# A minibinder against L-dopachrome isomerase

The target's N-terminal methionine lay amid the binding site, surrounded mostly by loops bearing nonpolar and charged side chains. The target was L-dopachrome isomerase from a Verrucomicrobiales bacterium. None of these binders was made or assayed, and all structures and outcomes were computed.

Target sequence: MPLLKIQVSEEVSSEKVEVLLERGTDLVVDLMGKPRGVVQVVVEPGMAMAFGGEAGNSALVELRSLGLPEDMARELSAGICGMLEGELGVPAERVFINFFDFPRPMWGWDGKTFG

Starting binder: NRLVSDSERQATLAELRAILAELEKYSSKEAKELIPFASAAVDDLMHPVTRDQLREIREAKAAIEAGLAEVERRASQ

In silico complex, binder last:
Amino acid sequence: MPLLKIQVSEEVSSEKVEVLLERGTDLVVDLMGKPRGVVQVVVEPGMAMAFGGEAGNSALVELRSLGLPEDMARELSAGICGMLEGELGVPAERVFINFFDFPRPMWGWDGKTFG
Amino acid sequence: NRLVSDSERQATLAELRAILAELEKYSSKEAKELIPFASAAVDDLMHPVTRDQLREIREAKAAIEAGLAEVERRASQ
């Protein structure tokens, strides 16, 4: 059960948002081995954002998941930065990613938790 | 309660991944309801576990296997 949330400073066309939703889903499926049916991706373009005190093309990414070991987070960091640079031209050095490894009782679905 | 060996943990993980792969072949509501629980059982094994935890995971695995068998039975009707 992963949630990939991508906030980017620049506006992004609706077509490119659709590409990011698909590519973000593929990336999580491929790198985390999660079934596609449990992956959620959120893309929020046009966010008021400063990085290092500077406006300009940057991103904040949050990846929340059950079962997220450190070596997987390192691979995801590289993959996410590669996707954002390739699709949006965001320099990897202007991307922060936060990883959250959740206990089962703190993840809700279908009016229940996995705990 | 000691941690289970990496070898035994990985063997159980492989079994659960196989069950999940079989479930993903079906589009029925029953299969879709089981997939998140099978995925959670896989996730349990991404970290070291104790003998007691593995026993609980294997109980969940058995329940998921029973659910898969029912999905397969209904698909053959």

The binder's first helix rested against target Pro35, while its second ran past target Met1, Lys34, Arg104 and Phe114. Each mutant was built on the best design so far and compared with it, and mutations were carried forward only where stated.

## The two helices and the Arg104–Phe114 patch

L13K replaced a helix 1 leucine that had no lasting contact with the target. The mutant was predicted to bind better and became the best design so far. Lys13 formed no lasting contact either, so the contacts did not explain the gain.

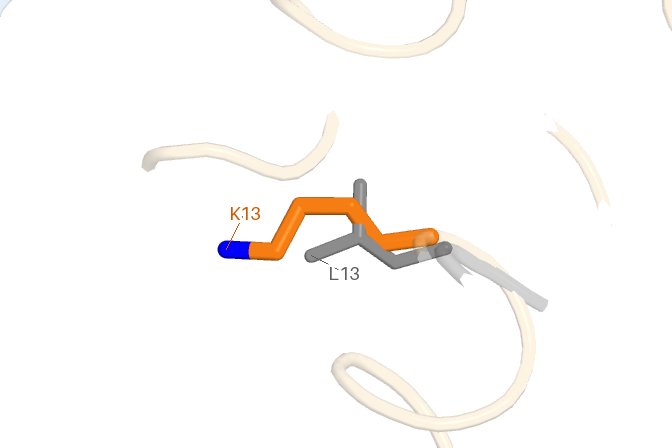
L13K, with the old side chain gray and the new one orange; target residues, blue in close-ups, were too distant to draw here. Dashes in these pictures mark polar contacts in a single prediction; the text follows the consensus of the predictions, so the two can differ.

A18R/L20F/A40E changed Ala18, clear of the target on helix 1; Leu20, which lay against target Pro35; and Ala40 on helix 2, which grazed target Met1, Leu66, Arg104 and Phe114. Predicted affinity was lower. Phe20 met target Lys34 and Pro35, and Glu40 formed a salt bridge with target Arg104, but binder Phe37 left target Trp109 and Phe114. That loss may have outweighed the gains.

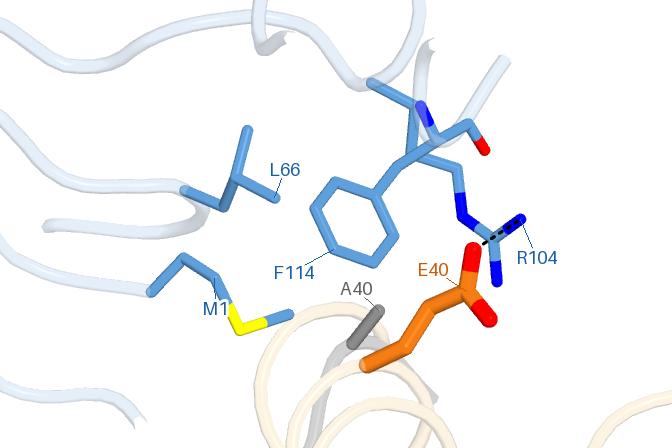
A40E beside target Met1, Leu66, Arg104 and Phe114.

P36V replaced the helix 2 proline that sat against target Val38, Trp109 and Phe114. It was predicted to weaken binding. Val36 kept both aromatic partners and exchanged Val38 for Met1, while binder Phe37 lost target Phe114. Binder Ala40 and Asp43 gained hydrogen bonds, suggesting that the helix had settled differently without net benefit.

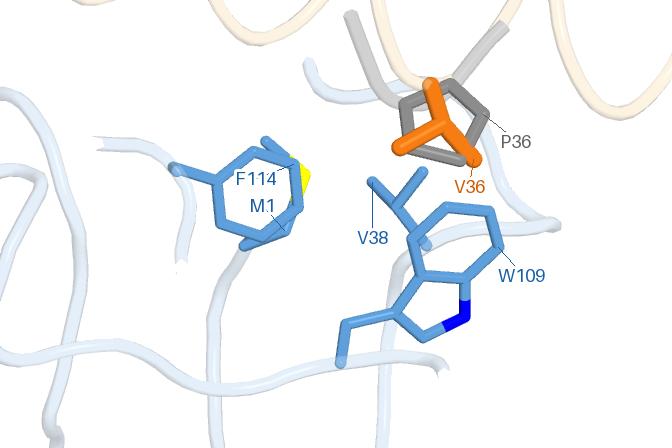
P36V with target Met1, Val38, Trp109 and Phe114.

A40E alone put a long, acidic side chain where alanine had skimmed target Arg104 and its neighbours. This was predicted to destabilize the complex greatly, and no reliable binding arrangement emerged. Glutamate may have been hard to accommodate with the surrounding binder residues unchanged.

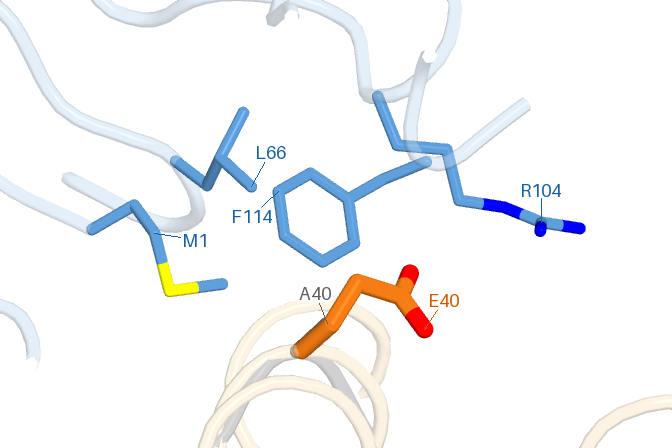
A40E near target Met1, Leu66, Arg104 and Phe114.

L20F/P36V/A40E altered the leucine on target Pro35, the proline on the target's aromatic patch and the alanine near target Arg104. Together they were predicted to strengthen binding, and all three were carried forward. Phe20 covered target Lys34 and Pro35, Val36 lay on Trp109 and Phe114, and Glu40 touched Phe114 while pairing with Arg104. Binder Glu24 gained hydrogen bonds to the target backbone, although binder Phe37 again lost its aromatic partners.

P36V and A40E had each been unfavorable alone, so the mutations appeared to depend on one another. Perhaps replacing the rigid proline let the helix accommodate glutamate.

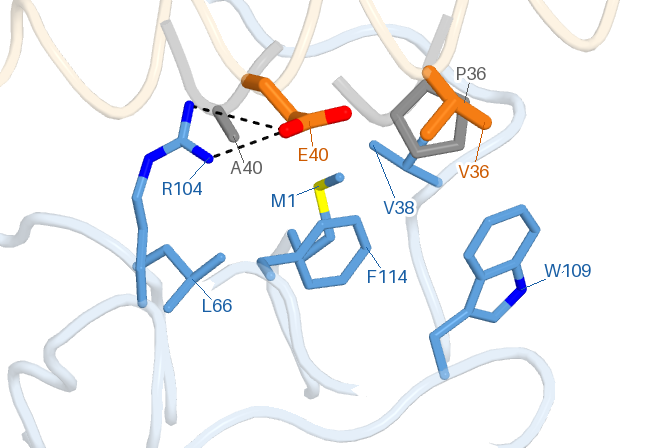
P36V and A40E among target Met1, Val38, Leu66, Arg104, Trp109 and Phe114.

## Around the target's Lys34 and Pro69 loops

F20H/E24K/S39A changed Phe20, on target Lys34 and Pro35; Glu24, hydrogen-bonded to the backbone of target Arg36 and Gly37; and helix 2 Ser39, against target Met1, Pro35 and Val38. The combination was predicted to impair binding. His20 kept only Pro35, Lys24 merely brushed Arg36, and Ala39 lost Pro35. New contacts from binder Lys13 and Val42 apparently could not make up for the looser hold on this loop.

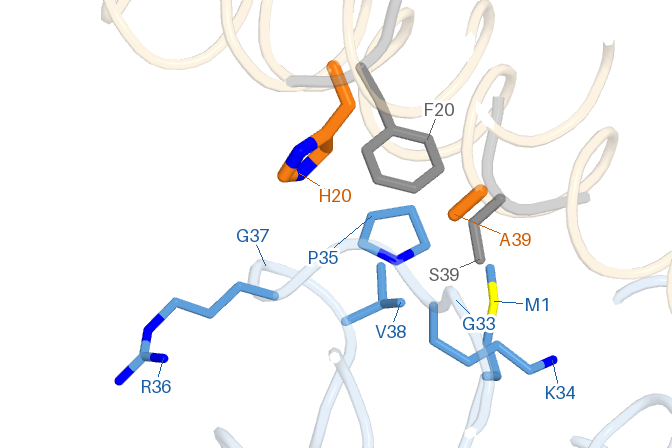
S39A and F20H with target Met1 and the loop from Gly33 to Val38.

D43E lengthened a helix 2 aspartate that hydrogen-bonded to the target's Met1 backbone, paired with its Lys34 and touched its Leu66. Predicted affinity was far lower. Glu43 kept Leu66 but paired with target Arg104 instead, and binder Glu40 lost its own bridge to that arginine. One extra methylene seemed enough to misdirect the charge.

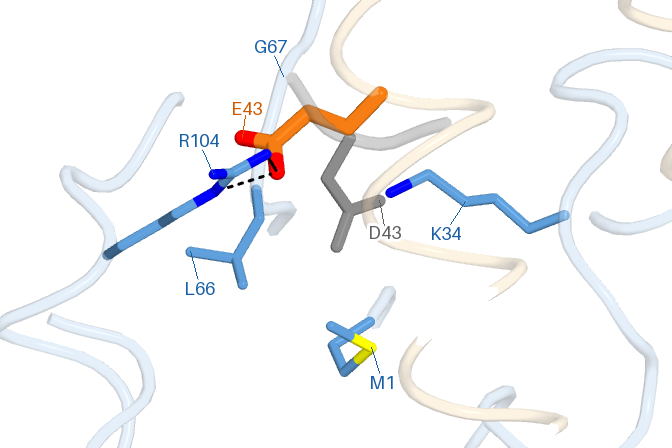
D43E with target Met1, Lys34, Leu66 and Arg104.

I35V/M46S/H47T shortened three side chains in and just after helix 2. Ile35 had touched target Pro35, and Met46 had nestled among target Lys34, Gly67, Pro69 and Met72. His47 had lain on target Pro69, hydrogen-bonding to Asp101 and the Leu68 backbone. The mutant was predicted to bind much worse and could not be placed with confidence. Lost packing and hydrogen bonds were plausible causes, though no single mutation could be blamed.

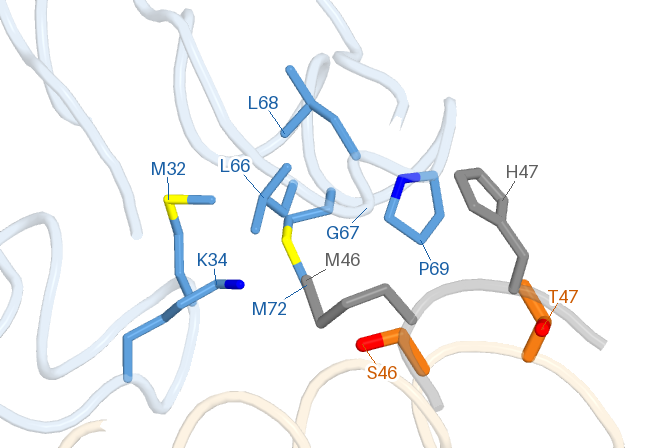
M46S and H47T near target Lys34, Gly67, Leu68, Pro69 and Met72.

K13L/F20G/E40D reverted a lysine that grazed target Met72, removed the ring over target Lys34 and Pro35, and shortened the acid paired with target Arg104. It was predicted to weaken binding severely. Asp40 retained the salt bridge and the contact with target Phe114, whereas Leu13 and Gly20 had no persistent partners. Glycine probably cost both packing and helix stability, but its share was not isolated.

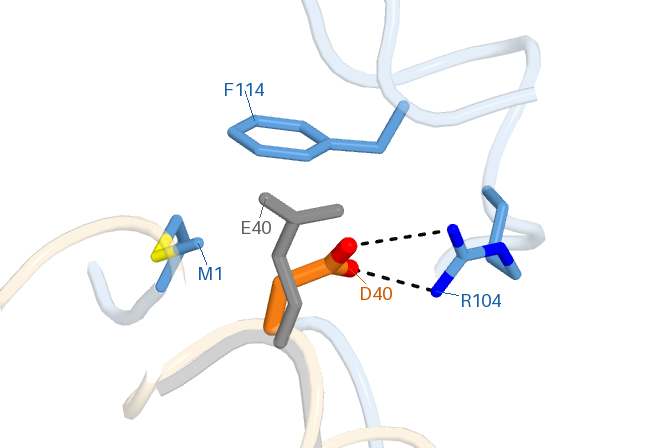
E40D beside target Met1, Arg104 and Phe114.

D43R reversed the charge of the aspartate held by target Met1 and Lys34. The reversal was predicted to destabilize the complex badly, leaving no trustworthy bound structure. A bulky cation was probably unwelcome so near target Lys34 and Arg104.

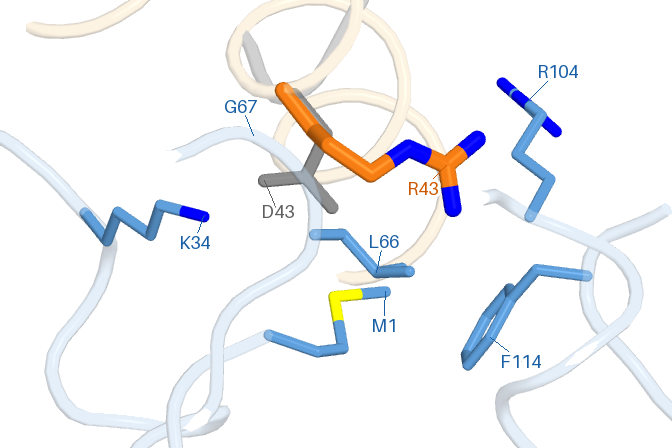
D43R laid onto the earlier design's pose, with target Met1, Lys34, Leu66 and Arg104.

R17F/M46R/H47Y replaced the helix 1 arginine against target Gly33, along with the methionine and histidine on the target's Pro69 loop. Predicted affinity was much lower, and the binder's position was uncertain. Arg46 may have been repelled by target Lys34, and Tyr47 may not have reproduced histidine's hydrogen bonds, but the three effects could not be separated.

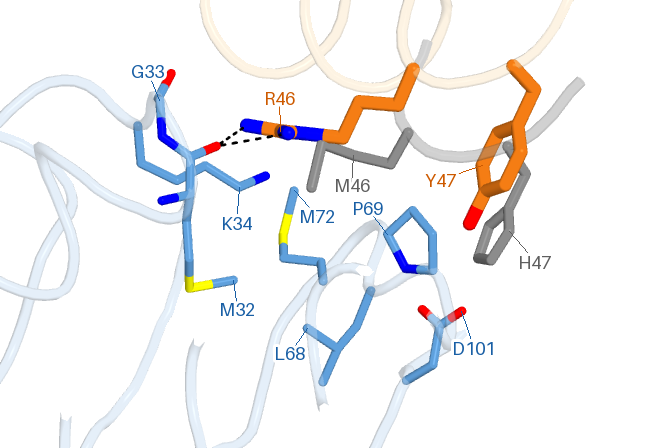
M46R and H47Y with target Lys34, Leu68, Pro69, Met72 and Asp101.

D43M put a neutral, flexible side chain in place of the aspartate that engaged target Met1, Lys34 and Leu66. It was predicted to impair binding heavily, with no dependable model of the complex. Taken with D43E and D43R, this suggested that the position needed both a negative charge and a short reach.

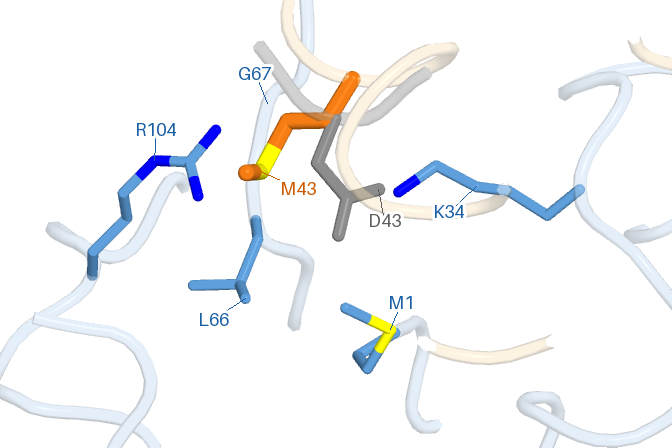
D43M near target Met1, Lys34, Leu66 and Arg104.

## The target's Gly33–Gly37 stretch and Arg104

E24D shortened the helix 1 glutamate that reached the backbone of target Arg36 and Gly37. This mutant was predicted to bind far worse. Asp24 had the same charge but no sustained contact, so those hydrogen bonds probably required glutamate's length.

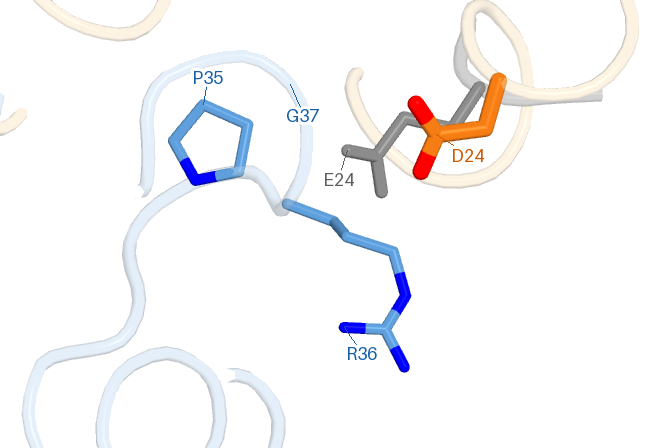
E24D with target Pro35, Arg36 and Gly37.

F20Y added a hydroxyl to the ring lying over target Lys34 and Pro35. The addition was predicted to weaken binding sharply. Tyr20 kept both contacts, and it and binder Arg17 gained hydrogen bonds to the target's Gly33 backbone, while binder Met46 lost target Pro69. The binder may have shifted to suit the hydroxyl, although the contacts hardly explained so large a penalty.

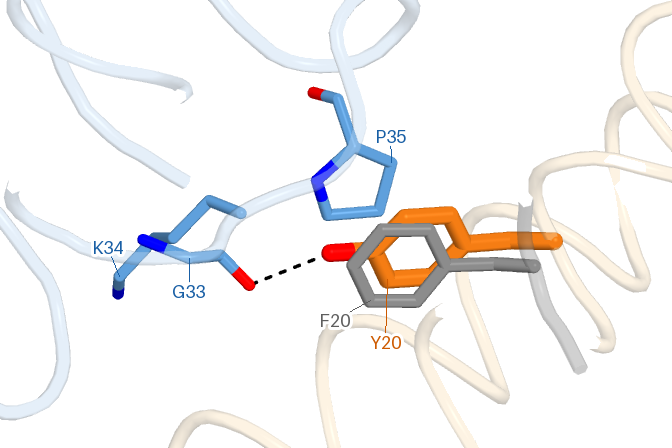
F20Y beside target Gly33, Lys34 and Pro35.

E40Q neutralized the glutamate that lay against target Phe114 and paired with target Arg104. Predicted affinity was far lower. Gln40 still touched both residues but made no salt bridge, and binder Met46 lost target Pro69. Because the two side chains are similar in shape, the missing charge was the likely cause.

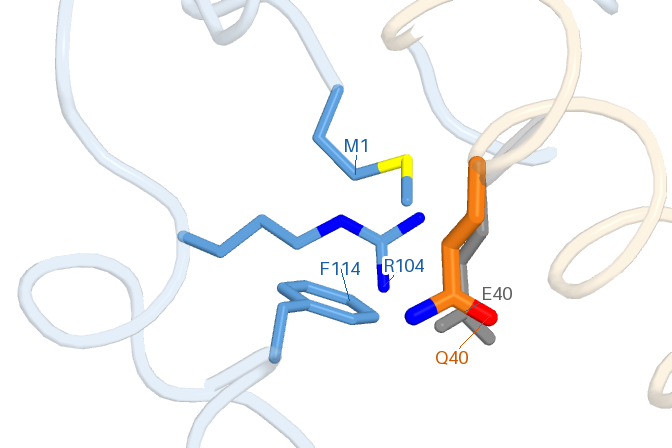
E40Q with target Met1, Arg104 and Phe114.

## The rim and outer surface

V42T exchanged a methyl group for a hydroxyl on a helix 2 valine that only brushed target Gly33. It was predicted to stabilize the complex, and the mutant became the best design so far. Thr42 touched Gly33 just as lightly, so the contacts offered no explanation. A polar group may have suited this edge of the interface.

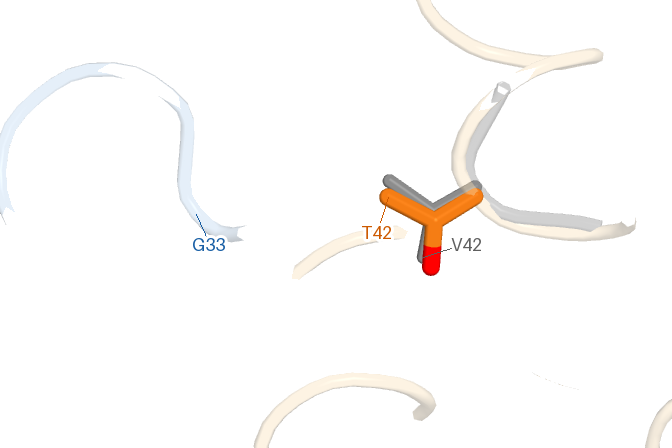
V42T beside target Gly33.

D6E lengthened an aspartate early in helix 1 that had no regular partner on the target. Predicted affinity was about the same, and the mutation was not kept. Glu6 likewise stayed off the target, presumably presenting the same charge to solvent.

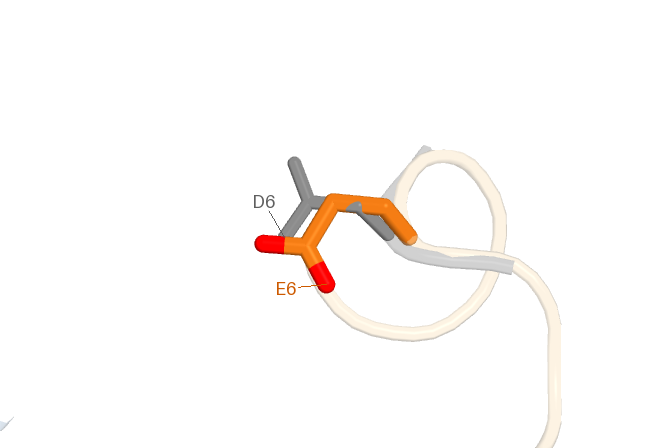
D6E, with no target residue near enough to draw.

Y26H replaced a tyrosine in the loop after helix 1 that made no consistent target contact. Binding was predicted to be essentially unchanged, and tyrosine was retained. His26 found no partner either, as expected of a position outside the interface.

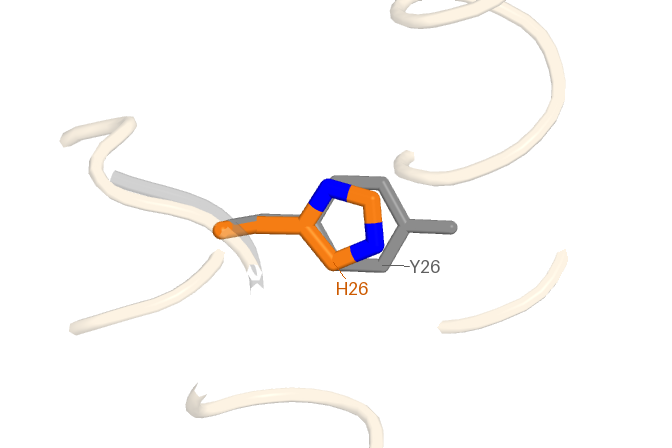
Y26H, with the target too distant to be drawn.

## The interface as a whole

The best design overall carried L13K/L20F/P36V/A40E/V42T. It was predicted to bind far better than the starting binder, and its interface was modelled with confidence.

Final binder: NRLVSDSERQATKAELRAIFAELEKYSSKEAKELIVFASEATDDLMHPVTRDQLREIREAKAAIEAGLAEVERRASQ

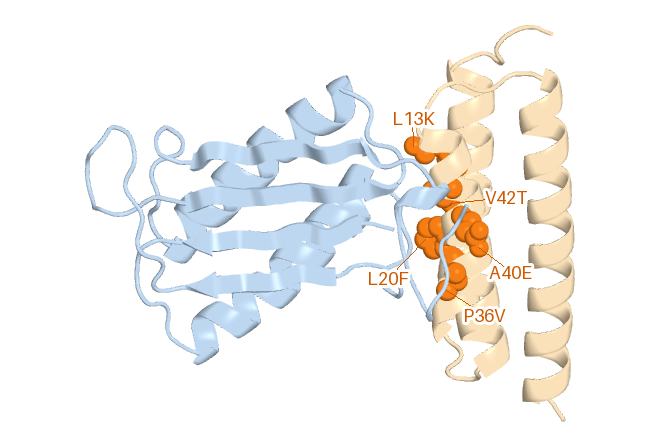
The final complex, with the target pale blue, the binder pale orange and side chains that differ from the start as orange spheres.

The predictions favored three precisely placed acids on the binder: a short Asp43 for target Lys34 and the Met1 backbone, a longer Glu24 for the backbone of target Arg36 and Gly37, and Glu40 for target Arg104. Glu40 was favored only in company with Phe20, over target Lys34 and Pro35, and Val36, on target Trp109 and Phe114. Combined mutations gave less direct support for keeping binder Ile35 and Ser39 on target Pro35, and the nonpolar Met46 and hydrogen-bonding His47 on the target's Pro69 loop. At the periphery, binder Lys13 and Thr42 were preferred to nonpolar residues.

The predictions disfavored changing the length or charge of binder Asp43, shortening Glu24, neutralizing Glu40 and adding a hydroxyl to Phe20. Against this site, even conservative substitutions were costly in the models when they altered a key side chain's reach or polarity.